# Reading a minibinder interface on a phage tail protein

The surface covered by this binder is mostly helical, with nonpolar side chains lying among charged and polar ones. It belongs to a phage-related minor tail protein from Mannheimia haemolytica, of which the sequence shown may be a single domain.

Target: MATGASSEDMAKIAISSMQQFGIKEEDIGRALDMAVAAGQAGSFELAYMASWLPQQMAAAKQAGLSSIEGFERLLIANQQARVTAGTSDEAGNNLVNLLGKITAKETNERFKNIEYKSVEDQT

Starting binder, 64 residues: MSTFIEEIEKQEEKVDPKNEKLRELLKIFYDIVLENEDDEELAPFKTPEGVEQAFKILKLFASR

Predicted structure:
């Protein structure tokens, strides 16, 4: 990995991708290679991925992303957010906020629908 | 009518009618913005550029 990111940064990304997205140990090398490539091609750098991806993966998992395919989409989402943000920290935070609000709203809607259906059916 | 609503309608015209997940996510995005007009955390996504950006991001999450 030919970047400025520390080994600690790479470990944070790897551990979170395994814990949140279920990426298997055999695929971690590919996942990290994707992260390196995205940071080199875009303006959302690898060091900032270590800062933001753990929070983002937790939220994105609730939005339905998982596996290495979902991880790739999350990487692209950060690069998209960086286009309109002035800094990488702003981009990472904006994406966390968007995902957090969407998943909170989505969860409330699903809970409301399930609870009402279950109660009506039991009577 | 705000420029946010106009931009959302513009982006909705681009949605494949068969992509139910993207339509759901876009509706959720619309609802959270309207319910939280004073929420500065969503401010980056309320401009026309921000709406377009949010749509591209939601499209990535709805793929599949």
């Amino acid at each position: 990995m030919a970047t400025g990111a520390s080994s600690e940064d790479m470990a944070k990304i790897a551990i979170s991708s395994m814990q949140q997205f279920g990426i298997k140990e055999e695929d971690i090398g590919r996942a990290l290679d994707m992260a390196v490539a995205a940071g080199q091609a875009g303006s959302f750098e690898l060091a900032y991925m270590a800062s933001w991806l753990p929070q983002q993966m937790a939220a994105a998992k609730q939005a339905g992303l998982s596996s290495i395919e979902g991880f790739e989409r999350l990487l692209i989402a950060n690069q998209q957010a960086r286009v309109t943000a002035g800094t990488s920290d702003e981009a990472g935070n904006n994406l966390v906020n968007l995902l957090g609000k969407i998943t909170a709203k989505e969860t409330n809607e699903r809970f409301k629908n399930i609870e009402y259906k279950s109660v009506e059916d039991q009577t | 009518m705000s420029t946010f609503i106009e931009e959302i309608e513009k982006q909705e015209e681009k949605v494949d009618p068969k992509n139910e997940k993207l339509r759901e996510l876009l509706k959720i995005f619309y609802d959270i913005v309207l319910e939280n007009e004073d929420d500065e955390e969503l401010a980056p996504f309320k401009t026309p550029e921000g709406v377009e950006q949010a749509f591209k991001i939601l499209k990535l999450f709805a793929s599949r």

Nothing was measured at the bench: all structures and effects on binding came from computation.

At the start, binder helix 2 lay along the target's Lys101 to Glu106, helix 3 near its Asn94 to Lys101, and helix 4 across its Arg73 to Thr84, reaching Leu65, Leu95 and Leu98. Each round made replacements in the binder and compared the result with the working design, the best up to that point.

## Round 1: Phe45Ala + Gln53Arg

Phe45Ala + Gln53Arg was predicted to diminish binding sharply. Binder Phe45 had rested on the target's Asn94 and Leu98, while binder Gln53 had hydrogen-bonded to the backbone of target Gln80. The variant could not be placed reliably. Losing the aromatic ring may have left a gap, but the arginine could also have been responsible.

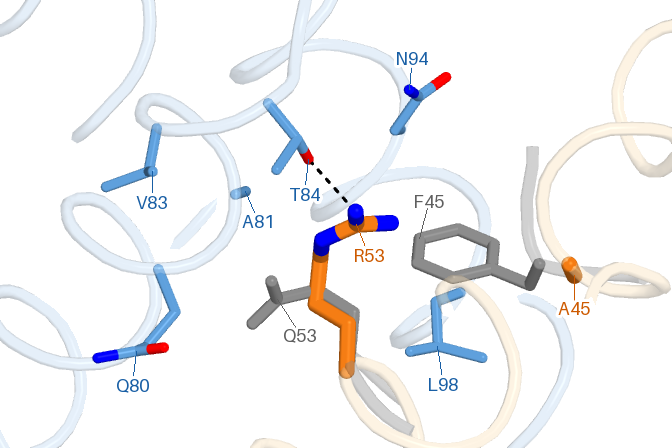
Gln53Arg and Phe45Ala near target Gln80, Thr84, Asn94 and Leu98, with old side chains gray, new ones orange and target residues blue. The close-ups each come from a single predicted structure, whose polar contacts are dashed; the text follows the consensus of the predictions, so the two can differ.

## Round 2: Glu35Arg + Gln53Val + Arg64Gln

Glu35Arg + Gln53Val + Arg64Gln was predicted to boost binding and became the working design. Binder Arg64 had paired with target Glu69 but sat near the like-charged Arg73. Glutamine instead hydrogen-bonded to the target's Arg73 and Ser66 backbone. In helix 4, Val53 lay against target Gln80, Val83 and Thr84. These changes may have outweighed Arg35, which turned a salt bridge with target Lys105 into a meeting of positive charges.

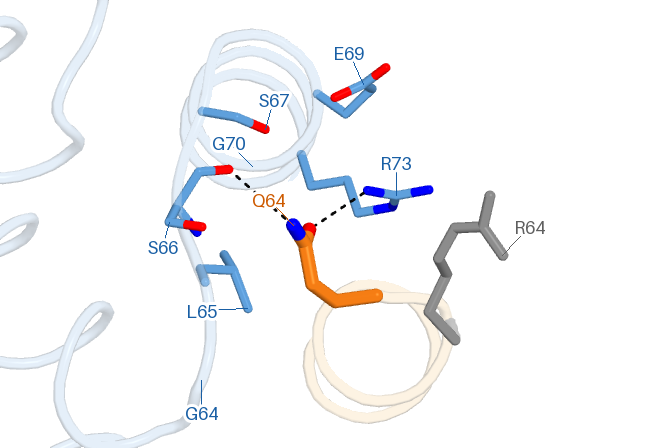
Arg64Gln near target Leu65, Ser66, Glu69 and Arg73, with the old binder laid onto the new pose.

## Round 3: Ile28Glu + Asp31Glu + Gln64Ile

For Ile28Glu + Asp31Glu + Gln64Ile, the prediction was a severe loss of binding. No dependable arrangement emerged. Binder Ile28 had touched the target's Ile102, Lys105 and Glu106, so glutamate may have brought charge to a poorly suited spot. Binder Asp31 had paired with target Lys105, and Ile64 could not reproduce glutamine's side-chain hydrogen bonds.

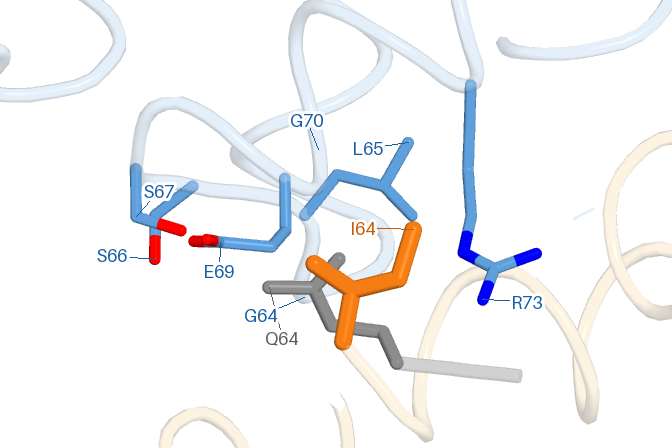
Gln64Ile beside target Leu65, Ser66 and Arg73.

## Round 4: Ile28Lys + Asp31Pro + Leu42Val

Ile28Lys + Asp31Pro + Leu42Val was predicted to be very harmful. The binder's position was uncertain. Lysine put a charge where isoleucine had met target Ile102, proline probably disturbed helix 2, and valine shortened a side chain that had reached target Asn97, Leu98 and Lys101. Any of these could have mattered.

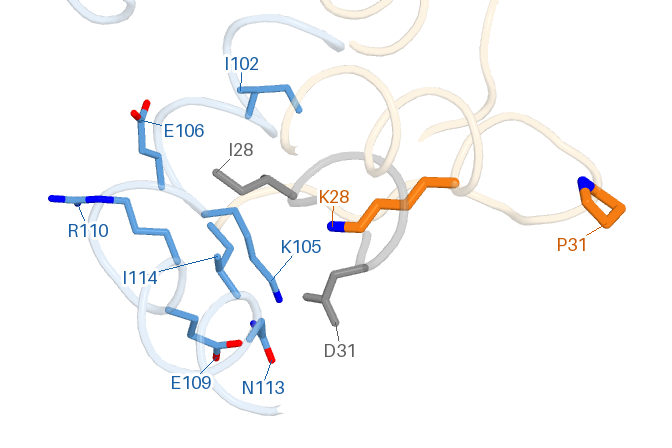
Ile28Lys and Asp31Pro near target Ile102, Lys105, Glu106 and Glu109, with the variant laid onto the earlier pose.

## Round 5: Ile32Asp + Ile57Tyr

With Ile32Asp + Ile57Tyr, predicted binding fell steeply. Binder Ile32 had nestled among the target's Lys101, Ile102 and Lys105, and binder Ile57 among its Ala77, Ala81, Leu95 and Leu98. No trustworthy complex was obtained. Aspartate is costly to bury, and tyrosine may have been too bulky.

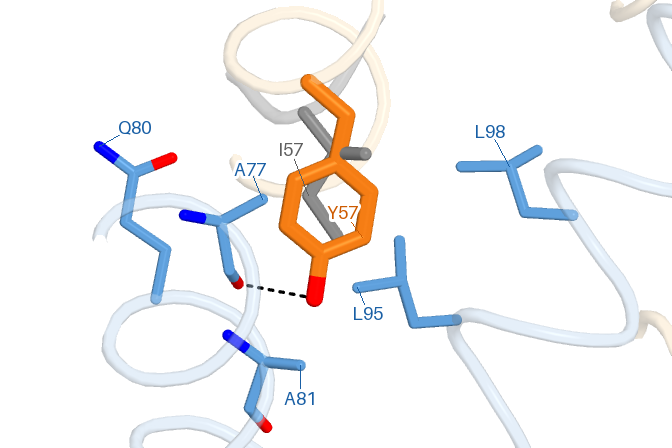
Ile57Tyr among target Ala77, Ala81, Leu95 and Leu98.

## Round 6: Lys21Arg

Lys21Arg was predicted to be harmless, leaving binding about the same. In helix 2, arginine preserved the salt bridge to target Glu106 and added a hydrogen bond to the target's Ala63 backbone, while some contacts elsewhere lapsed. Either positive side chain appeared adequate, and the working design kept lysine.

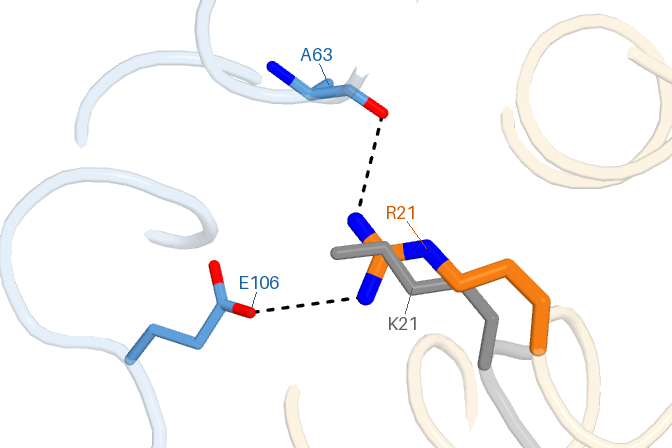
Lys21Arg with target Ala63 and Glu106.

## Round 7: Glu49Ala + Leu60Ile + Phe61Tyr

Glu49Ala + Leu60Ile + Phe61Tyr was predicted to diminish binding greatly. In helix 4, Ala49 lost touch with target Val83, while Ile60 retained leucine's partners. Tyr61 kept the target's Leu65 and Leu99 and gained Ile102, but gave up Leu74, Ala77 and Leu95. Its hydroxyl may have suited that nonpolar pocket poorly.

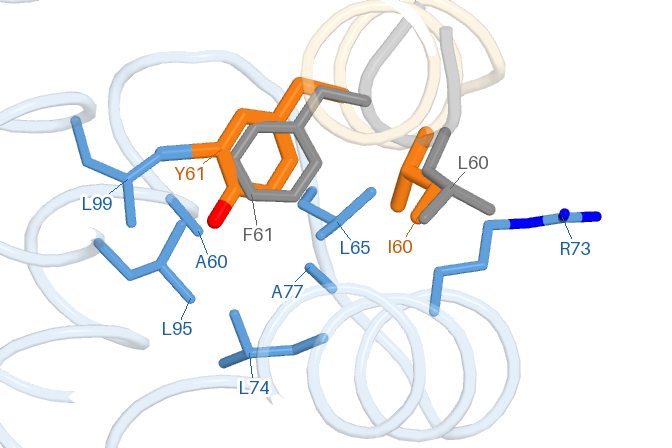
Phe61Tyr and Leu60Ile near target Leu65, Leu74, Ala77, Leu95 and Leu99.

## Round 8: Pro44Lys + Phe45Trp + Phe61Arg

Pro44Lys + Phe45Trp + Phe61Arg was predicted to do serious harm, and the binder found no convincing placement. Its Pro44 and Phe45 had both leaned on target Asn94, and both replacements added bulk there. Arg61 introduced a charge where phenylalanine had lain among target leucines, another plausible cause.

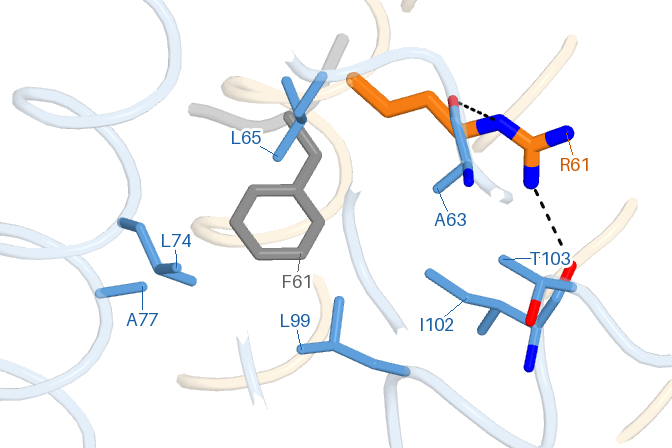
Phe61Arg near target Leu65, Leu74, Ala77 and Leu99.

## Round 9: Ala54Val

Ala54Val was predicted to be helpful and was carried forward. In helix 4, alanine had made no lasting contact, whereas valine reached target Leu98. The extra methyl groups probably filled spare nonpolar space. The gain belonged to this lone replacement and came despite a lost salt bridge between binder Asp38 and target Lys101.

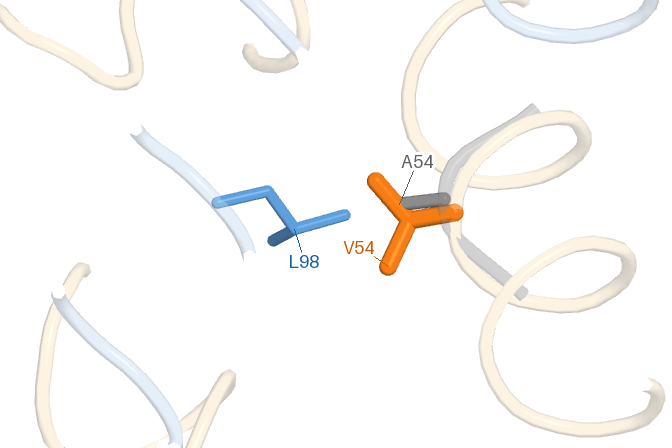
Ala54Val beside target Leu98.

## Round 10: Phe4Ala + Asp31Glu + Gln64Ile

Predicted binding diminished with Phe4Ala + Asp31Glu + Gln64Ile. Binder Gln64 had hydrogen-bonded to target Arg73 and the Gly70 backbone, but isoleucine held no stable contact. Binder Glu31 approached the like-charged target Glu109. Position 4, in helix 1, stayed off the interface, though losing its ring might have affected the binder's fold.

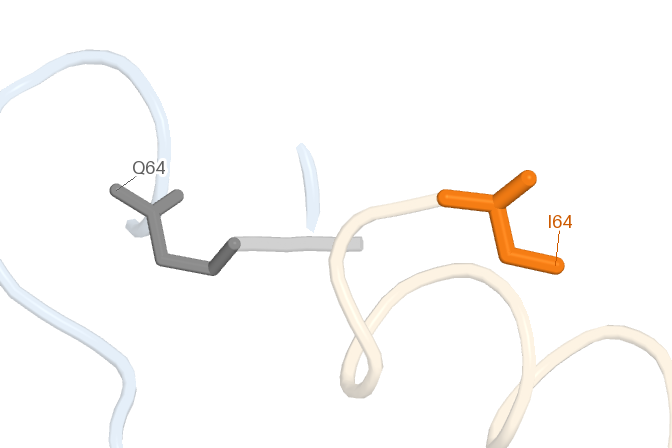
Gln64Ile, with the old binder laid onto the new pose and no target residue near enough to draw.

## Round 11: Glu41Ala + Ser63Gly + Gln64Met

Glu41Ala + Ser63Gly + Gln64Met was predicted to be harmful. Ala41, in helix 3, stayed against target Asn97 but lost the salt bridge to Lys101. Binder Gly63 bonded to target Arg73 through its backbone, while Met64 touched target Leu65, Gly70 and Arg73 without glutamine's hydrogen bonds. Nonpolar contact perhaps failed to repay the polar losses.

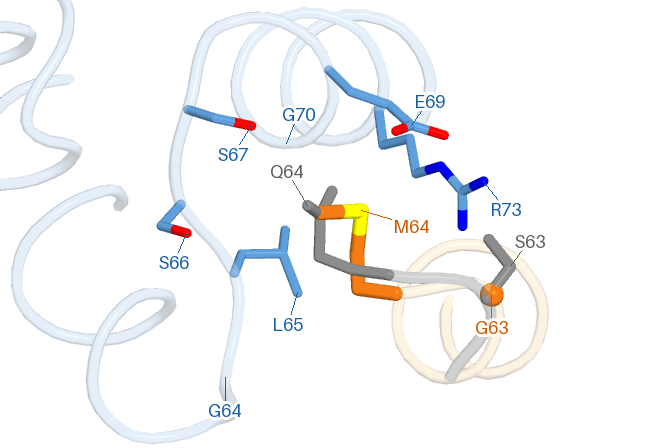
Gln64Met and Ser63Gly near target Leu65, Gly70 and Arg73.

## Round 12: Glu37Ile + Phe61Arg

Glu37Ile + Phe61Arg was predicted to diminish binding markedly, and the binder sat differently. Its loop residue 37 lost a salt bridge to target Lys105. Binder Arg61 left the target's Ala77 and Leu99 and hydrogen-bonded to the backbone at Ala63 and Ile102, suggesting that its charge sought polar partners outside the pocket.

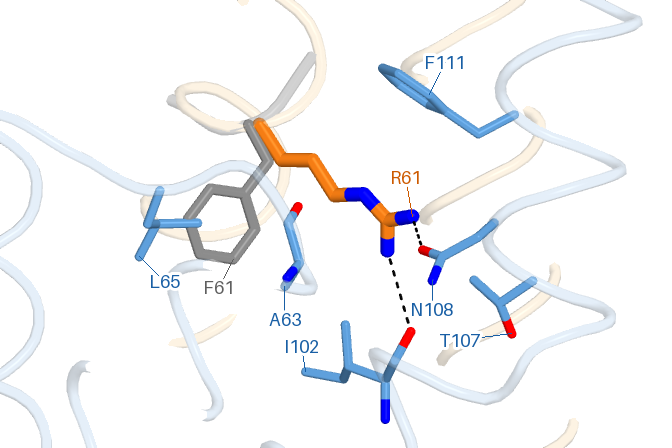
Phe61Arg near target Ala63, Leu65 and Ile102, with the old binder laid onto the new pose.

## Round 13: Arg35Glu + Phe61Ile

Arg35Glu + Phe61Ile was predicted to boost binding, and both replacements entered the working design. Binder Glu35 restored the original salt bridge to target Lys105. The binder shifted, with Ile61 settling on the target's Ala63, Gly64 and Leu65. Binder Leu25 now met target Glu106, and binder Glu41 hydrogen-bonded to target Asn97. Better charge pairing, the smaller nonpolar side chain, or both could explain the gain.

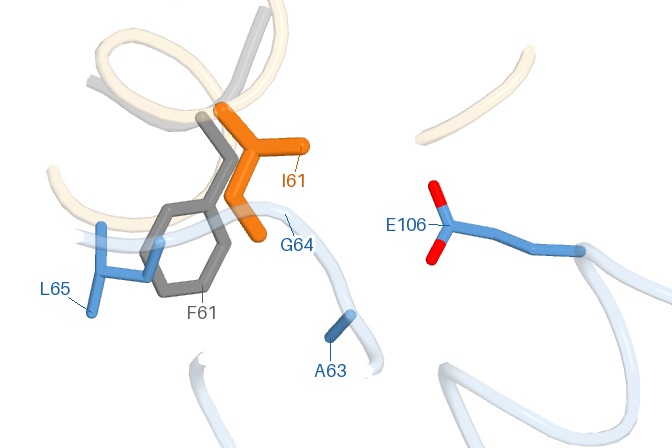
Phe61Ile beside target Ala63, Gly64 and Leu65, with the old binder laid onto the new pose.

## Round 14: Phe29Met + Glu49Arg + Ile61Lys

A large drop in binding was predicted for Phe29Met + Glu49Arg + Ile61Lys, whose placement was unresolved. Binder Phe29 had touched target Leu98, while binder Glu49 had only grazed target Gln80. Lys61, like arginine before it, put a charge at a position that had faced target Leu65, a plausible but unisolated cause.

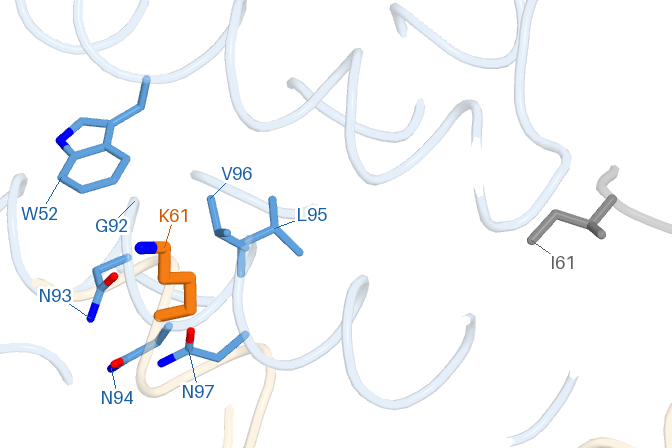
Ile61Lys near target Trp52, Asn94 and Leu95, with the variant laid onto the earlier pose.

## Round 15: Glu35Gln + Val53Ala + Val54Leu

Glu35Gln + Val53Ala + Val54Leu was predicted to be highly harmful. Binder Gln35 offered target Lys105 a hydrogen bond in place of a salt bridge. Binder Val53 had covered target Ile76, Ala77 and Gln80, whereas alanine merely brushed Ile76. Leu54 made fuller contact with target Leu98, yet the lost coverage at 53, or crowding by the leucine, may have outweighed that.

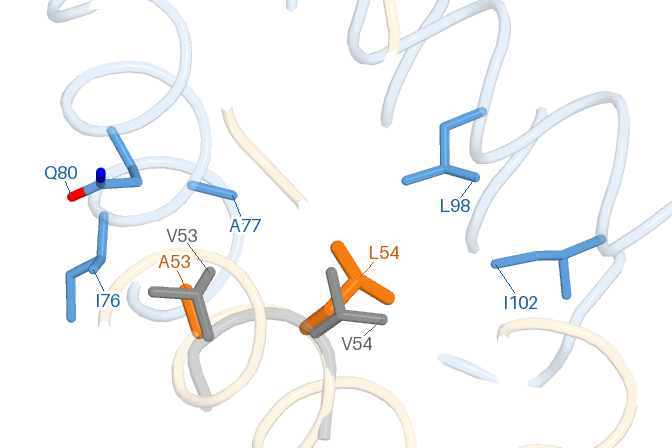
Val53Ala and Val54Leu near target Ile76, Ala77, Gln80 and Leu98.

## Round 16: Ile28Tyr + Ile32Glu + Ala43Ser

Under Ile28Tyr + Ile32Glu + Ala43Ser, binding was predicted to diminish substantially. Binder Tyr28 lost contact with target Glu106. Binder Glu32 left target Lys101 and Ile102 and paired with Lys105, which lost its bridge to binder Glu35. The new bridge thus seemed only to displace an old one while sacrificing nonpolar contact. Binder Ser43 lost alanine's faint touch on target Thr84.

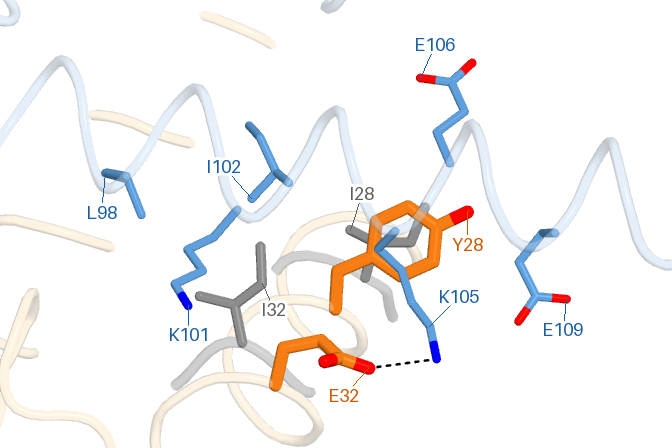
Ile28Tyr and Ile32Glu along target Lys101, Ile102, Lys105 and Glu106.

## Round 17: Ser2Pro + Gln11Leu + Leu34Val

Ser2Pro + Gln11Leu + Leu34Val was predicted to be helpful and was kept. None of these positions, in helices 1 and 2, held a lasting target contact before or after, and binder Phe29 slipped away from target Leu98. The contacts did not explain the gain.

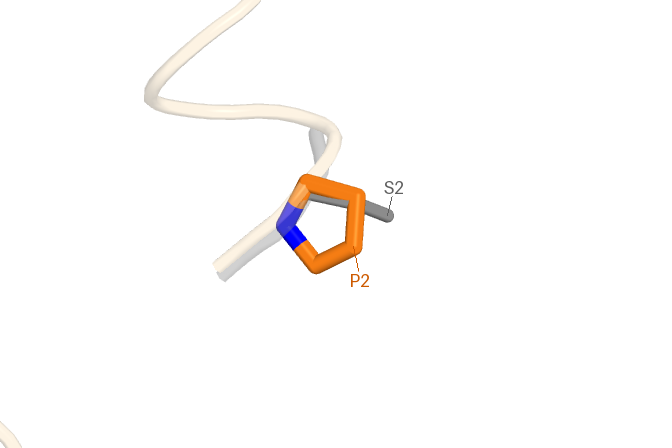
Ser2Pro, with no target residue near enough to draw.

## What this target wants from a binder

The round 17 design was the best overall, with a confidently modelled interface and far better predicted binding than the start. It carried Ser2Pro + Gln11Leu + Leu34Val + Gln53Val + Ala54Val + Phe61Ile + Arg64Gln.

Final binder: MPTFIEEIEKLEEKVDPKNEKLRELLKIFYDIVVENEDDEELAPFKTPEGVEVVFKILKLIASQ

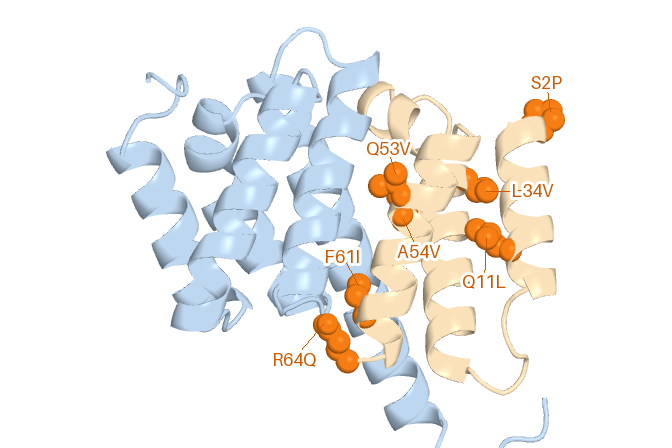
The final complex, with the target pale blue, the binder pale orange and side chains that differ from the start as orange spheres.

The predictions favored nonpolar side chains across the middle of the interface. Binder Ile28 and Ile32 lay along the target's Lys101 to Glu106 stretch, and binder Phe45 covered target Ala81, Leu95 and Leu98. In helix 4, Val53 met target Ile76 and Ala77, while Ile57, Leu60 and Ile61 gathered around target Leu65. Valine for alanine at binder position 54 was the only gain traced to a single replacement.

Around the edges, they favored complementary polar groups: binder lysine or arginine at 21 for target Glu106, and glutamate at 35 for target Lys105. Binder Glu41 and Thr47 hydrogen-bonded to target Asn97 and Gln80, respectively. Designs with glutamine at 64 fared better than those with isoleucine or methionine, although its contacts were absent from the final model.

The predictions disfavored charge at binder positions 28, 32 and 61, tyrosine at 28, 57 or 61, alanine at 45 or 53, and proline within helix 2. Each of these came with other replacements, so they remain inferences about what to avoid.